# Tuning a nanobody against a Bacteroidota polysaccharide deacetylase

The surface covered by the binder combined strand and loop residues of the target, a Bacteroidota polysaccharide deacetylase, with a helix and tail at its C-terminus. The binder was a 124-residue nanobody. All structures and binding effects here were computed rather than measured, and may be mistaken.

Target sequence: MERNILLTFDLEEFDLPLEFGCPISEEDQIKVTDNGLQRLSGLLLKYNIPATFFTTAFYANKNKKLIISLSENHEIASHSKSHSGFTETDLSGSKSELEKITGKEVYGFRMPRFRKIDKSIIKAAGYRYDSSINPTFIPGRYNNLFSRRKLYHDSKSRLIEIPLSVSPVIRFPLFWLSFKNIPLPLYIYMCKMAIRKDSYLHLYFHPWEFADLDHFKIPYYIKNPSGNAFSERFEILIAELRKTGEFSTISGFLGITVSP

Starting nanobody: QVQLQESGGGLVQTGGSLRLSCKASGRTFILLAVAWSRQAPGKQREFVASIDFSDGTTYYSGSVKGRFTVSRDNAKETVYLQMNDLKPEDSAVYYCAAVVAADDLTDLSEYQYWGRGTQVTVSS

This is the structural model for those sequences.
């Protein structure tokens, strides 16, 4: 049975301190993500792992050469114009900006902070897939416990929805906060259960998690581990996951890239 | 990523029936739809029927509507084309095709994966 691992990253300016009332300049927001992305991209290259980067147009415009280079081995998808704000015109605008930078079509979208929007609007902006649903209950964030857990086509818009993976029975979240805060052997065990059940595994993280975050006044459960410690933990994860399946971009997995 | 194989073609008398099968293998769960098309010698390939996997909606060309039925068996990963009241003009090589994303499920140019085809011959 063919099994695939879809590593995805929300490549965005590091504006998280603002959510906790802590100032951070736009320059520092970019620099933190740059530092994290440098570590992450080196690790992905070391293991020859293709991934999908849901990228804000704001970050991409500040780092055009880097995004062009990243697009050679990875899928660049849209994370809207900026991480902190959203208007509906940002869907088509960010798609267009990213395509201009890379010279490649942008197929996918992930909504910042997983804010809800009508899938028909995403489809109308020209996207082929959406990945804005974590199909579980997160107290204080969202309750999608009854949303479809596996890839599906939205019956109204026909937009491909590819939700994040959760554990098969209890729908335990396998997102970035769980990775940081539960014992790694347990996290990996649940990932292996999910890939066996679903034939694919869809995980998401942030490049800025690979940067040193200790000096920011943000909650411990968000910033620990970070930097080198996060990279080491992540390397153990990918080493174990590659025993269970092949890594691929979302668009490659879906077979929606331009045919030769 | 996805492979399609047709079966069930053959020779049948006018007014008869055939059931074609399209077996899909590989990453079939990514598919939005399957269509049946046909091509007679010297003619262009034409749309016959399709089924939308997202909601079960079916589409038919005017020439086959009311006589042909497309259906899906998810457990066997197979799409069927039941052809009733066959006419000599239905004689053709029938192809199944599949697509991951499309706006118009009757537009064969949107379909990505194609089978090898199965011959249907309707004798008078």
């Amino acid at each position: 049975m063919e099994r695939n691992i879809l590593l995805t990253f929300d490549l965005e300016e590091f504006d998280l301190p603002l959510e906790f009332g802590c100032p951070i300049s736009e320059e520092d927001q970019i620099k933190v993500t740059d530092n994290g992305l440098q570590r992450l991209s080196g690790l992905l290259l070391k293991y020859n792992i293709p991934a999908t980067f849901f990228t804000t147009a704001f970050y991409a415009n500040k780092n055009k050469k880097l995004i062009i280079s990243l697009s050679e081995n990875h899928e660049i998808a849209s994370h809207s114009k900026s991480h902190s704000g959203f208007t509906e015109t940002d869907l088509s605008g960010s798609k267009s900006e990213l395509e201009k930078i890379t010279g490649k079509e942008v197929y996918g979208f992930r909504m910042p902070r997983f804010r809800k929007i009508d899938k028909s609007i995403i489809k109308a902006a020209g996207y082929r897939y959406d990945s804005s649903i974590n199909p579980t209950f997160i107290p204080g964030r969202y309750n999608n416990l009854f949303s479809r857990r596996k890839l599906y086509h939205d019956s109204k818009s026909r937009l491909i929805e590819i939700p994040l993976s959760v554990s098969p029975v209890i729908r335990f979240p396998l997102f970035w906060l769980s990775f940081k805060n539960i014992p790694l052997p347990l996290y990996i065990y649940m990932c292996k259960m999910a890939i066996r059940k679903d034939s694919y595994l869809h995980l998401y993280f942030h490049p800025w998690e690979f940067a040193d975050l200790d000096h920011f006044k943000i909650p411990y459960y968000i910033k620990n581990p970070s930097g080198n410690a996060f990279s080491e933990r992540f390397e153990i994860l990918i080493a174990e996951l590659r025993k269970t399946g092949e890594f691929s971009t979302i668009s490659g997995f879906l077979g929606i890239t331009v045919s030769p | 990523q996805v492979q399609l194989q047709e079966s069930g073609g053959g020779l049948v008398q006018t007014g008869g029936s055939l059931r074609l099968s399209c077996k899909a293998s590989g990453r079939t769960f990514i598919l939005l739809a399957v269509a049946w098309s046909r091509q007679a010698p010297g003619k262009q390939r034409e749309f016959v029927a399709s089924i939308d996997f997202s909601d079960g909606t079916t589409y038919y060309s005017g020439s086959v509507k009311g006589r042909f039925t497309v259906s899906r068996d998810n457990a066997k990963e197979t799409v069927y084309l039941q052809m009733n009241d066959l006419k000599p003009e239905d004689s053709a090589v029938y192809y199944c095709a599949a697509v991951v994303a499309a706006d118009d499920l009757t537009d064969l140019s949107e379909y990505q994966y194609w089978g090898r085809g199965t011959q249907v011959t309707v004798s008078s």

Numbering ran sequentially along each chain, without an antibody scheme. Every change was made in the nanobody's binding loops, CDR1 to CDR3, always on the best design so far.

## Step 1

CDR1 took F to L at position 29 and I to Y at position 30. F29 had rested against target Y200 and F253, while I30 touched target L254 and hydrogen-bonded through its backbone to target H153. With this pair, predicted binding deteriorated sharply versus the starting design. No reliable pose emerged, so contacts could not explain the loss.

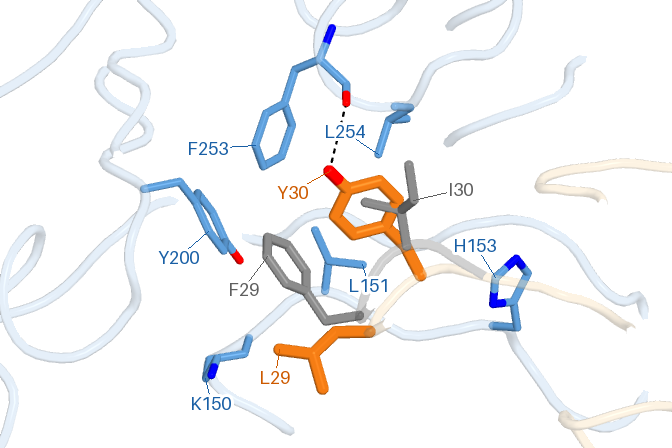
F to L at 29 and I to Y at 30 near target H153, Y200, F253 and L254, with old side chains gray, new ones orange and target residues blue. The close-ups each come from a single predicted structure, whose polar contacts are dashed; some don't hold up in repeat predictions, and the text doesn't count them.

## Step 2

The changes were R to N at position 27, L to H at position 32 and L to Q at position 105. R27 had formed a salt bridge with target E2 and hydrogen bonds to target N4 and F253. Both leucines lay against target R158, and L32 also met target H153.

What the trio did, basically, was cut predicted binding severely. The nanobody could not be placed with confidence. Polar replacements may have suited the leucines' packing sites poorly.

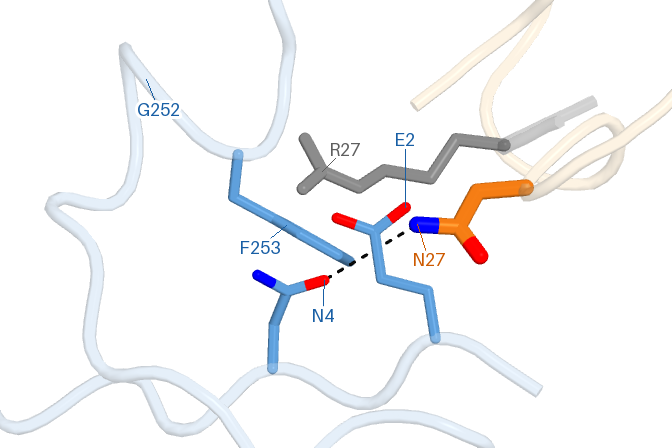
R to N at 27, beside target E2, N4, G252 and F253.

## Step 3

This step combined R to I at position 27, V to D at position 100 and A to Y at position 102. R27 had engaged target E2, N4 and F253. V100 touched target I256 and bonded through its backbone to target H153, while A102 grazed target K123 and R158.

This variant versus the best design so far: predicted far worse. Its pose was uncertain, leaving lost polar bonds, a misplaced charge and crowding all possible.

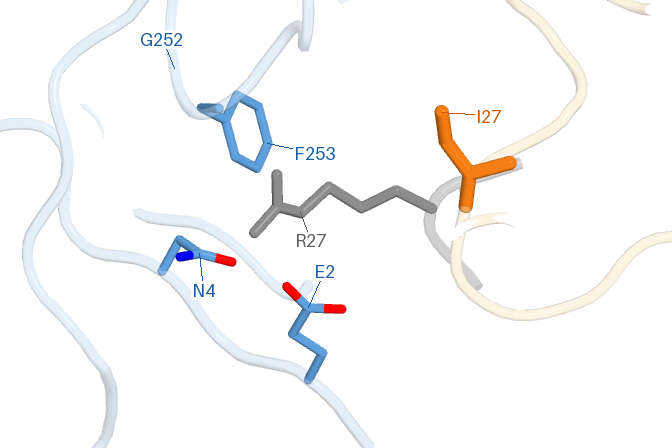
R to I at 27, laid onto the earlier design's pose near target E2, N4 and F253.

## Step 4

CDR3 took A to D at position 101 and D to E at position 104. A101 had only brushed target R128 and I160, and D104 had no lasting partner. With these two, predicted binding improved over the best design so far, and both were carried forward.

D101 formed salt bridges with target K123 and R128, while E104 still lacked a steady contact. Binder D103 gave up its own bridge to target K123, and binder I30 lost its bond to target H153. A carboxylate reaching two positive side chains was the likely benefit, though the changes were not tested apart.

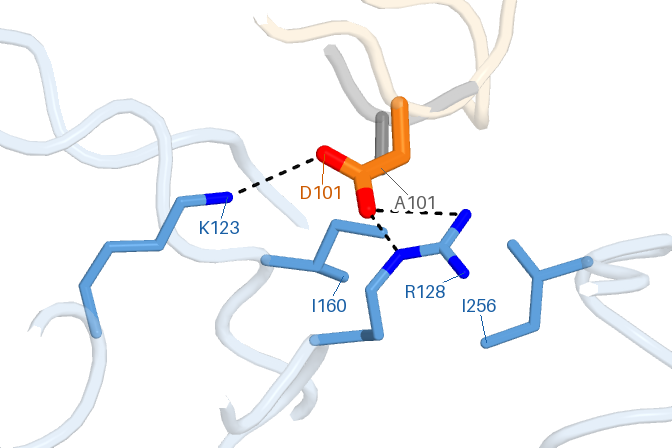
A to D at 101, with target K123, R128, I160 and I256.

## Step 5

Next came S to Y at position 54, V to K at position 100 and D to G at position 103. S54, in CDR2, had touched target H153, V100 contacted target H153 and I256, and the D103 backbone bonded to target R158.

The net effect was a large drop in predicted binding, with no dependable pose. Tyrosine bulk, a lysine near a basic surface or a loop loosened by glycine could each have contributed.

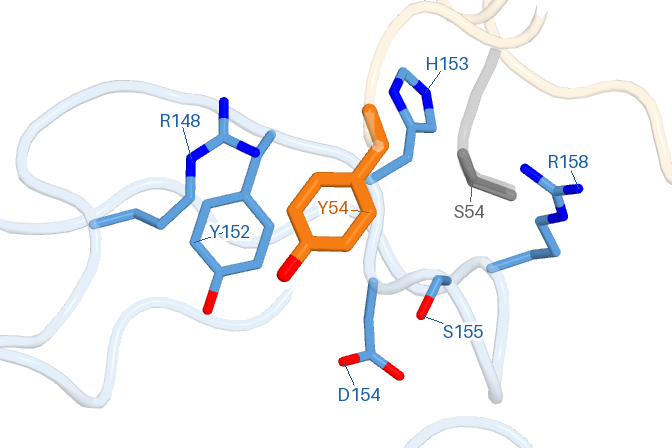
S to Y at 54, near target H153, D154, S155 and R158.

## Step 6

The changes were D to N at position 103 and L to A at position 105. Both old residues had engaged target R158, D103 by a backbone hydrogen bond and L105 by packing. Against the best design so far, the prediction came out worse.

N103 kept the backbone bond, but A105 hardly reached the arginine. Lost leucine packing was a plausible cause, as was removing a negative charge near basic residues.

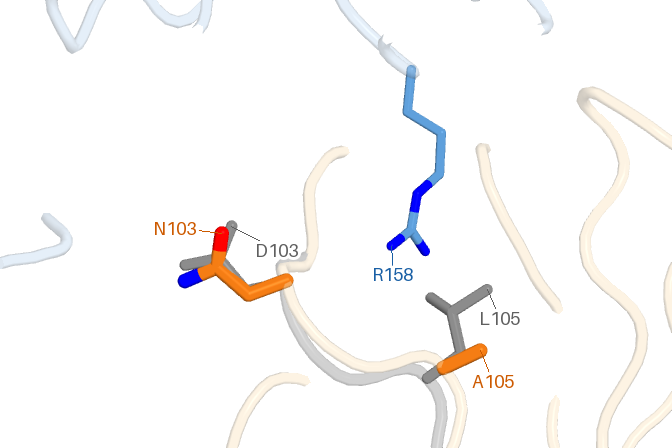
D to N at 103 and L to A at 105, beside target R158.

## Step 7

This step paired S to Q at position 54 with D to T at position 101. S54 had leaned on target H153, and D101 bridged target K123 and R128. With the pair in place, predicted binding fell steeply versus the best design so far.

Q54 still touched the histidine. T101 lay against target R128 and I160 but could form neither salt bridge, and the binder's I30 and D103 regained the contacts lost in step 4. This supported the idea that the charge at 101 mattered more than those contacts, although Q54 may have shared the cost.

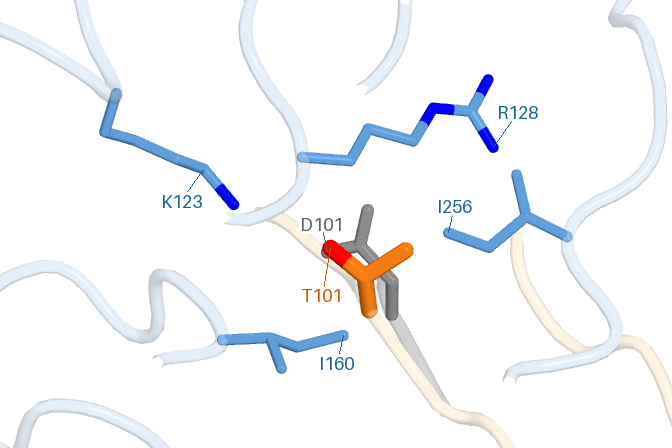
D to T at 101, with target K123, R128, I160 and I256.

## Step 8

The changes were F to I at position 29, A to K at position 102 and Y to T at position 113. F29 had sat against target Y200 and F253, A102 grazed target R158, and Y113 grazed target G255. What they did together was reduce predicted binding greatly.

I29 touched target L151 instead, T113 had no steady partner, and K102 came close to target R128. Binder D101 lost its bridge to target K123, which binder D103 picked up, and binder S54 and Q112 also lost contacts. Repulsion between like charges may have unsettled CDR3.

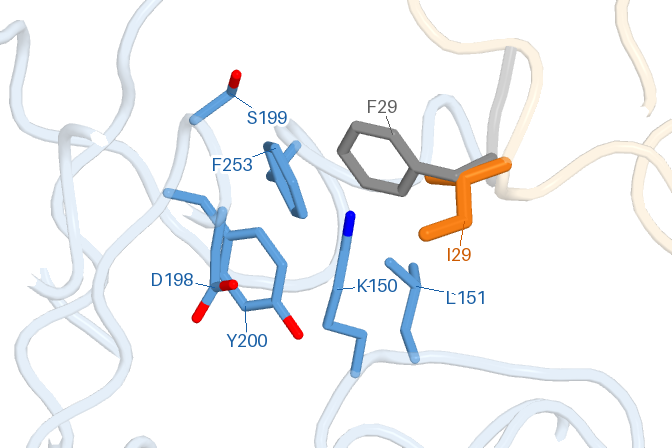
F to I at 29, near target L151, Y200 and F253.

## Step 9

This step made F to Y at position 29, L to Y at position 32 and Y to E at position 59. F29 had contacted target Y200 and F253, L32 lay against target H153 and R158, and Y59 hydrogen-bonded to that arginine. The result versus the best design so far: predicted far worse.

Both new tyrosines kept the old packing, and Y32 even added a hydrogen bond to target R158. However, the arginine lost its contacts with binder positions 52, 59 and 105. One new bond probably could not repay the loss of that network.

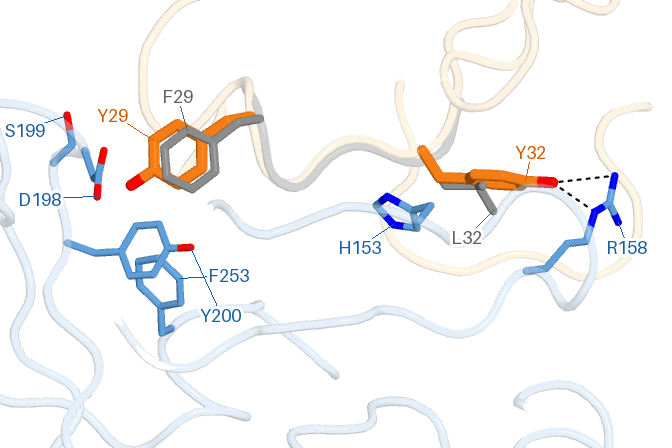
F to Y at 29 and L to Y at 32, with target H153, R158, Y200 and F253.

## Step 10

The changes were L to S at position 32, S to Y at position 54 and D to E at position 55. L32 and S54 had both touched target H153, L32 also met target R158, and D55 skimmed target S155.

With these three, predicted binding deteriorated heavily versus the best design so far, and no trustworthy pose remained. Shrinking one neighbour of the histidine while enlarging another may have spoiled the fit.

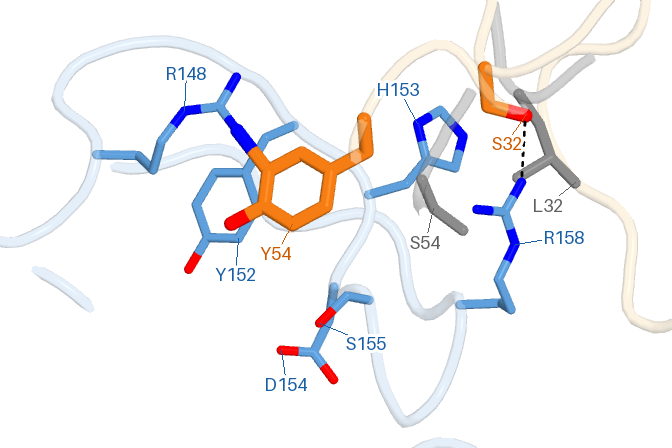
L to S at 32 and S to Y at 54, near target H153, S155 and R158.

## Step 11

Next came F to D at position 29, D to S at position 55 and Y to F at position 111. F29 had rested on target Y200 and F253, D55 skimmed target S155, and Y111 had no regular contact. What these changes did was boost predicted binding, and all three were carried forward.

D29, S55 and F111 only brushed target L151, S155 and P260, respectively. Elsewhere, binder I30 gained packing with target L151, binder Q112 bonded to the backbone of target V258, and binder Y113 settled against that valine. Binder R27 lost its bond to target N4. The benefit may therefore have been indirect, through a closer fit along the target's tail.

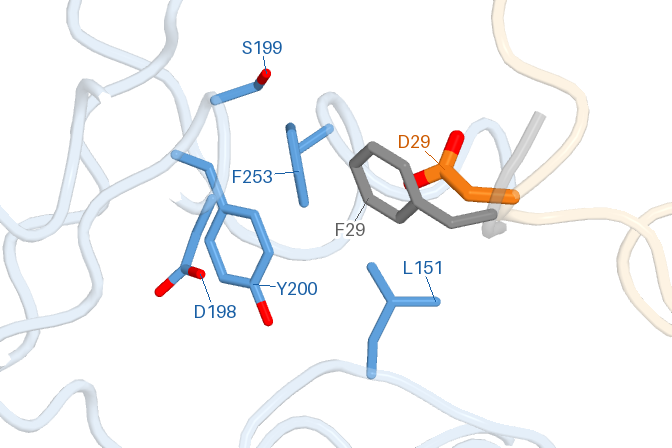
F to D at 29, near target L151, Y200 and F253.

## Step 12

The changes were D to F at position 29, V to I at position 34 and A to G at position 102. D29 had lightly touched target L151, A102 grazed target R158, and V34 had no steady partner. Against the best design so far, the prediction was worse.

F29 returned to target Y200 and F253, while I34 and G102 added no contacts. Binder R27 engaged target E2 and N4, and binder Q1 bonded to target G252, but the contacts gained by I30, Q112 and Y113 in step 11 disappeared. This suggested that phenylalanine at 29 favored an arrangement with less grip on the tail, though it was not changed alone.

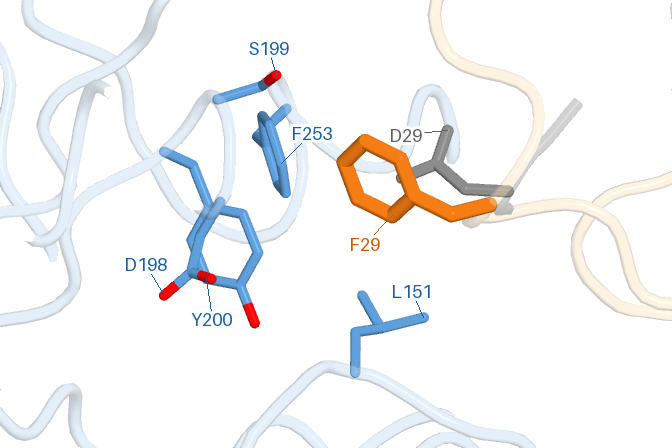
D to F at 29, near target L151, Y200 and F253.

## Step 13

This step combined L to Y at position 32, S to N at position 55 and E to D at position 110. L32 had nestled against target H153 and R158, while S55 and E110 made glancing contact with target S155 and P260, respectively.

With this set, predicted binding dropped far below the best design so far. The pose was unresolved, but tyrosine at 32 had now accompanied a large loss twice.

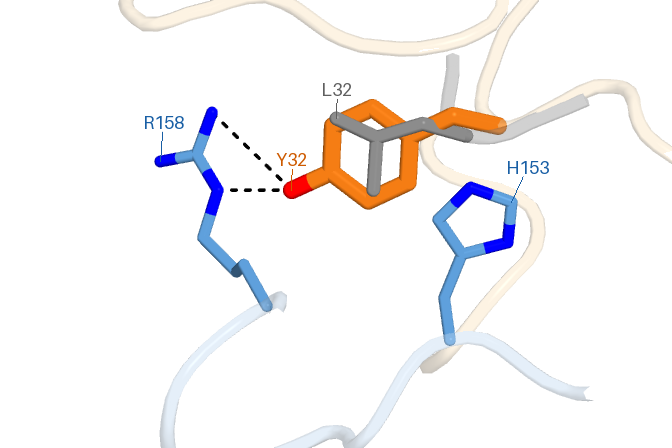
L to Y at 32, beside target H153 and R158.

## Step 14

The changes were L to F at position 32, where leucine had met target H153 and R158, and E to D at position 110, where glutamate grazed target P260. Their effect, basically, was to weaken predicted binding drastically.

Again there was no convincing pose. A rigid ring may have fitted the leucine's site poorly, but D110 was shared with step 13 and remained an equally possible cause.

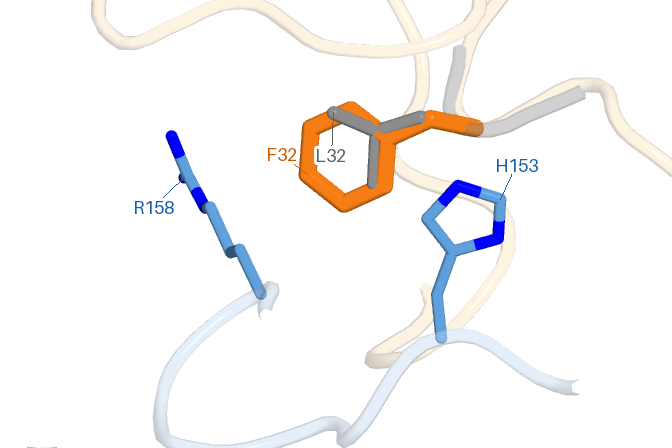
L to F at 32, beside target H153 and R158.

## Step 15

This step paired S to Y at position 55 with E to F at position 110. The old residues had just reached target S155 and P260, respectively. This pair versus the best design so far: predicted far worse.

Y55 lay against target S155 and bonded to its backbone, while F110 found no steady partner. Binder S54 lost target H153, and binder Q112 and Y113 lost target V258. The local gain apparently did not offset these wider losses.

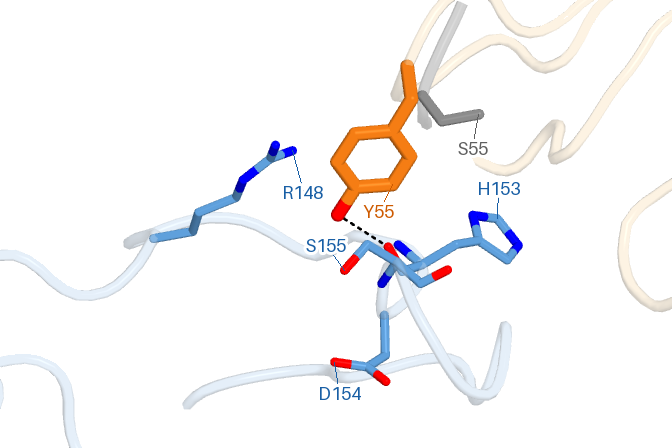
S to Y at 55, with the old binder laid onto the new pose near target H153, D154 and S155.

## What the predictions favored

The best design overall came from step 11 and carried D29, S55, D101, E104 and F111. It was predicted to bind far better than the start, with moderate confidence in its modelled interface.

Final nanobody: QVQLQESGGGLVQTGGSLRLSCKASGRTDILLAVAWSRQAPGKQREFVASIDFSSGTTYYSGSVKGRFTVSRDNAKETVYLQMNDLKPEDSAVYYCAAVVDADELTDLSEFQYWGRGTQVTVSS

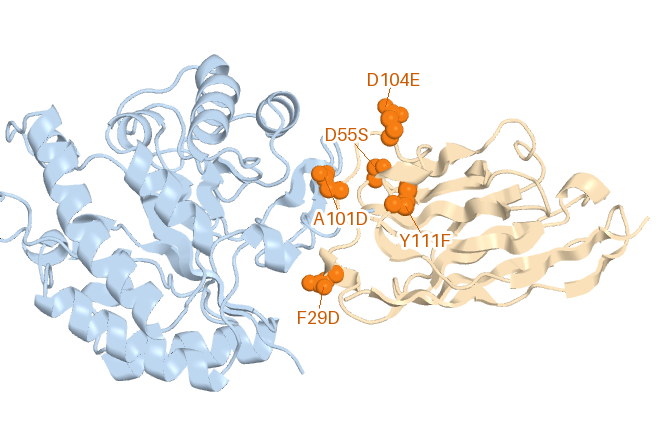
The whole final complex, with the target pale blue, the binder pale orange and side chains that differ from the start as orange spheres.

The predictions favored an acidic side chain at binder position 101, paired with target K123 and R128. They also favored surrounding target R158 with the binder's D52 carboxylate, a hydrogen bond from Y59, the backbone at 103 and leucines at 32 and 105. Target H153 was held by binder L32, a small S54 and the V100 backbone. Along the target's final helix and tail, binder R27 and Q112 supplied hydrogen bonds to the backbone, while I30 and Y113 supplied hydrophobic packing. An aromatic residue at binder position 29 was dispensable.

Disfavored designs placed lysine at binder position 100 or 102, removed the charge at 101, enlarged residue 54, or replaced R27, L32, Y59, L105 or E110. Because changes always came in groups, each of these cautions remained an inference. Overall, the predictions favored keeping both the network around target R158 and the contacts along the tail over gaining an isolated new bond.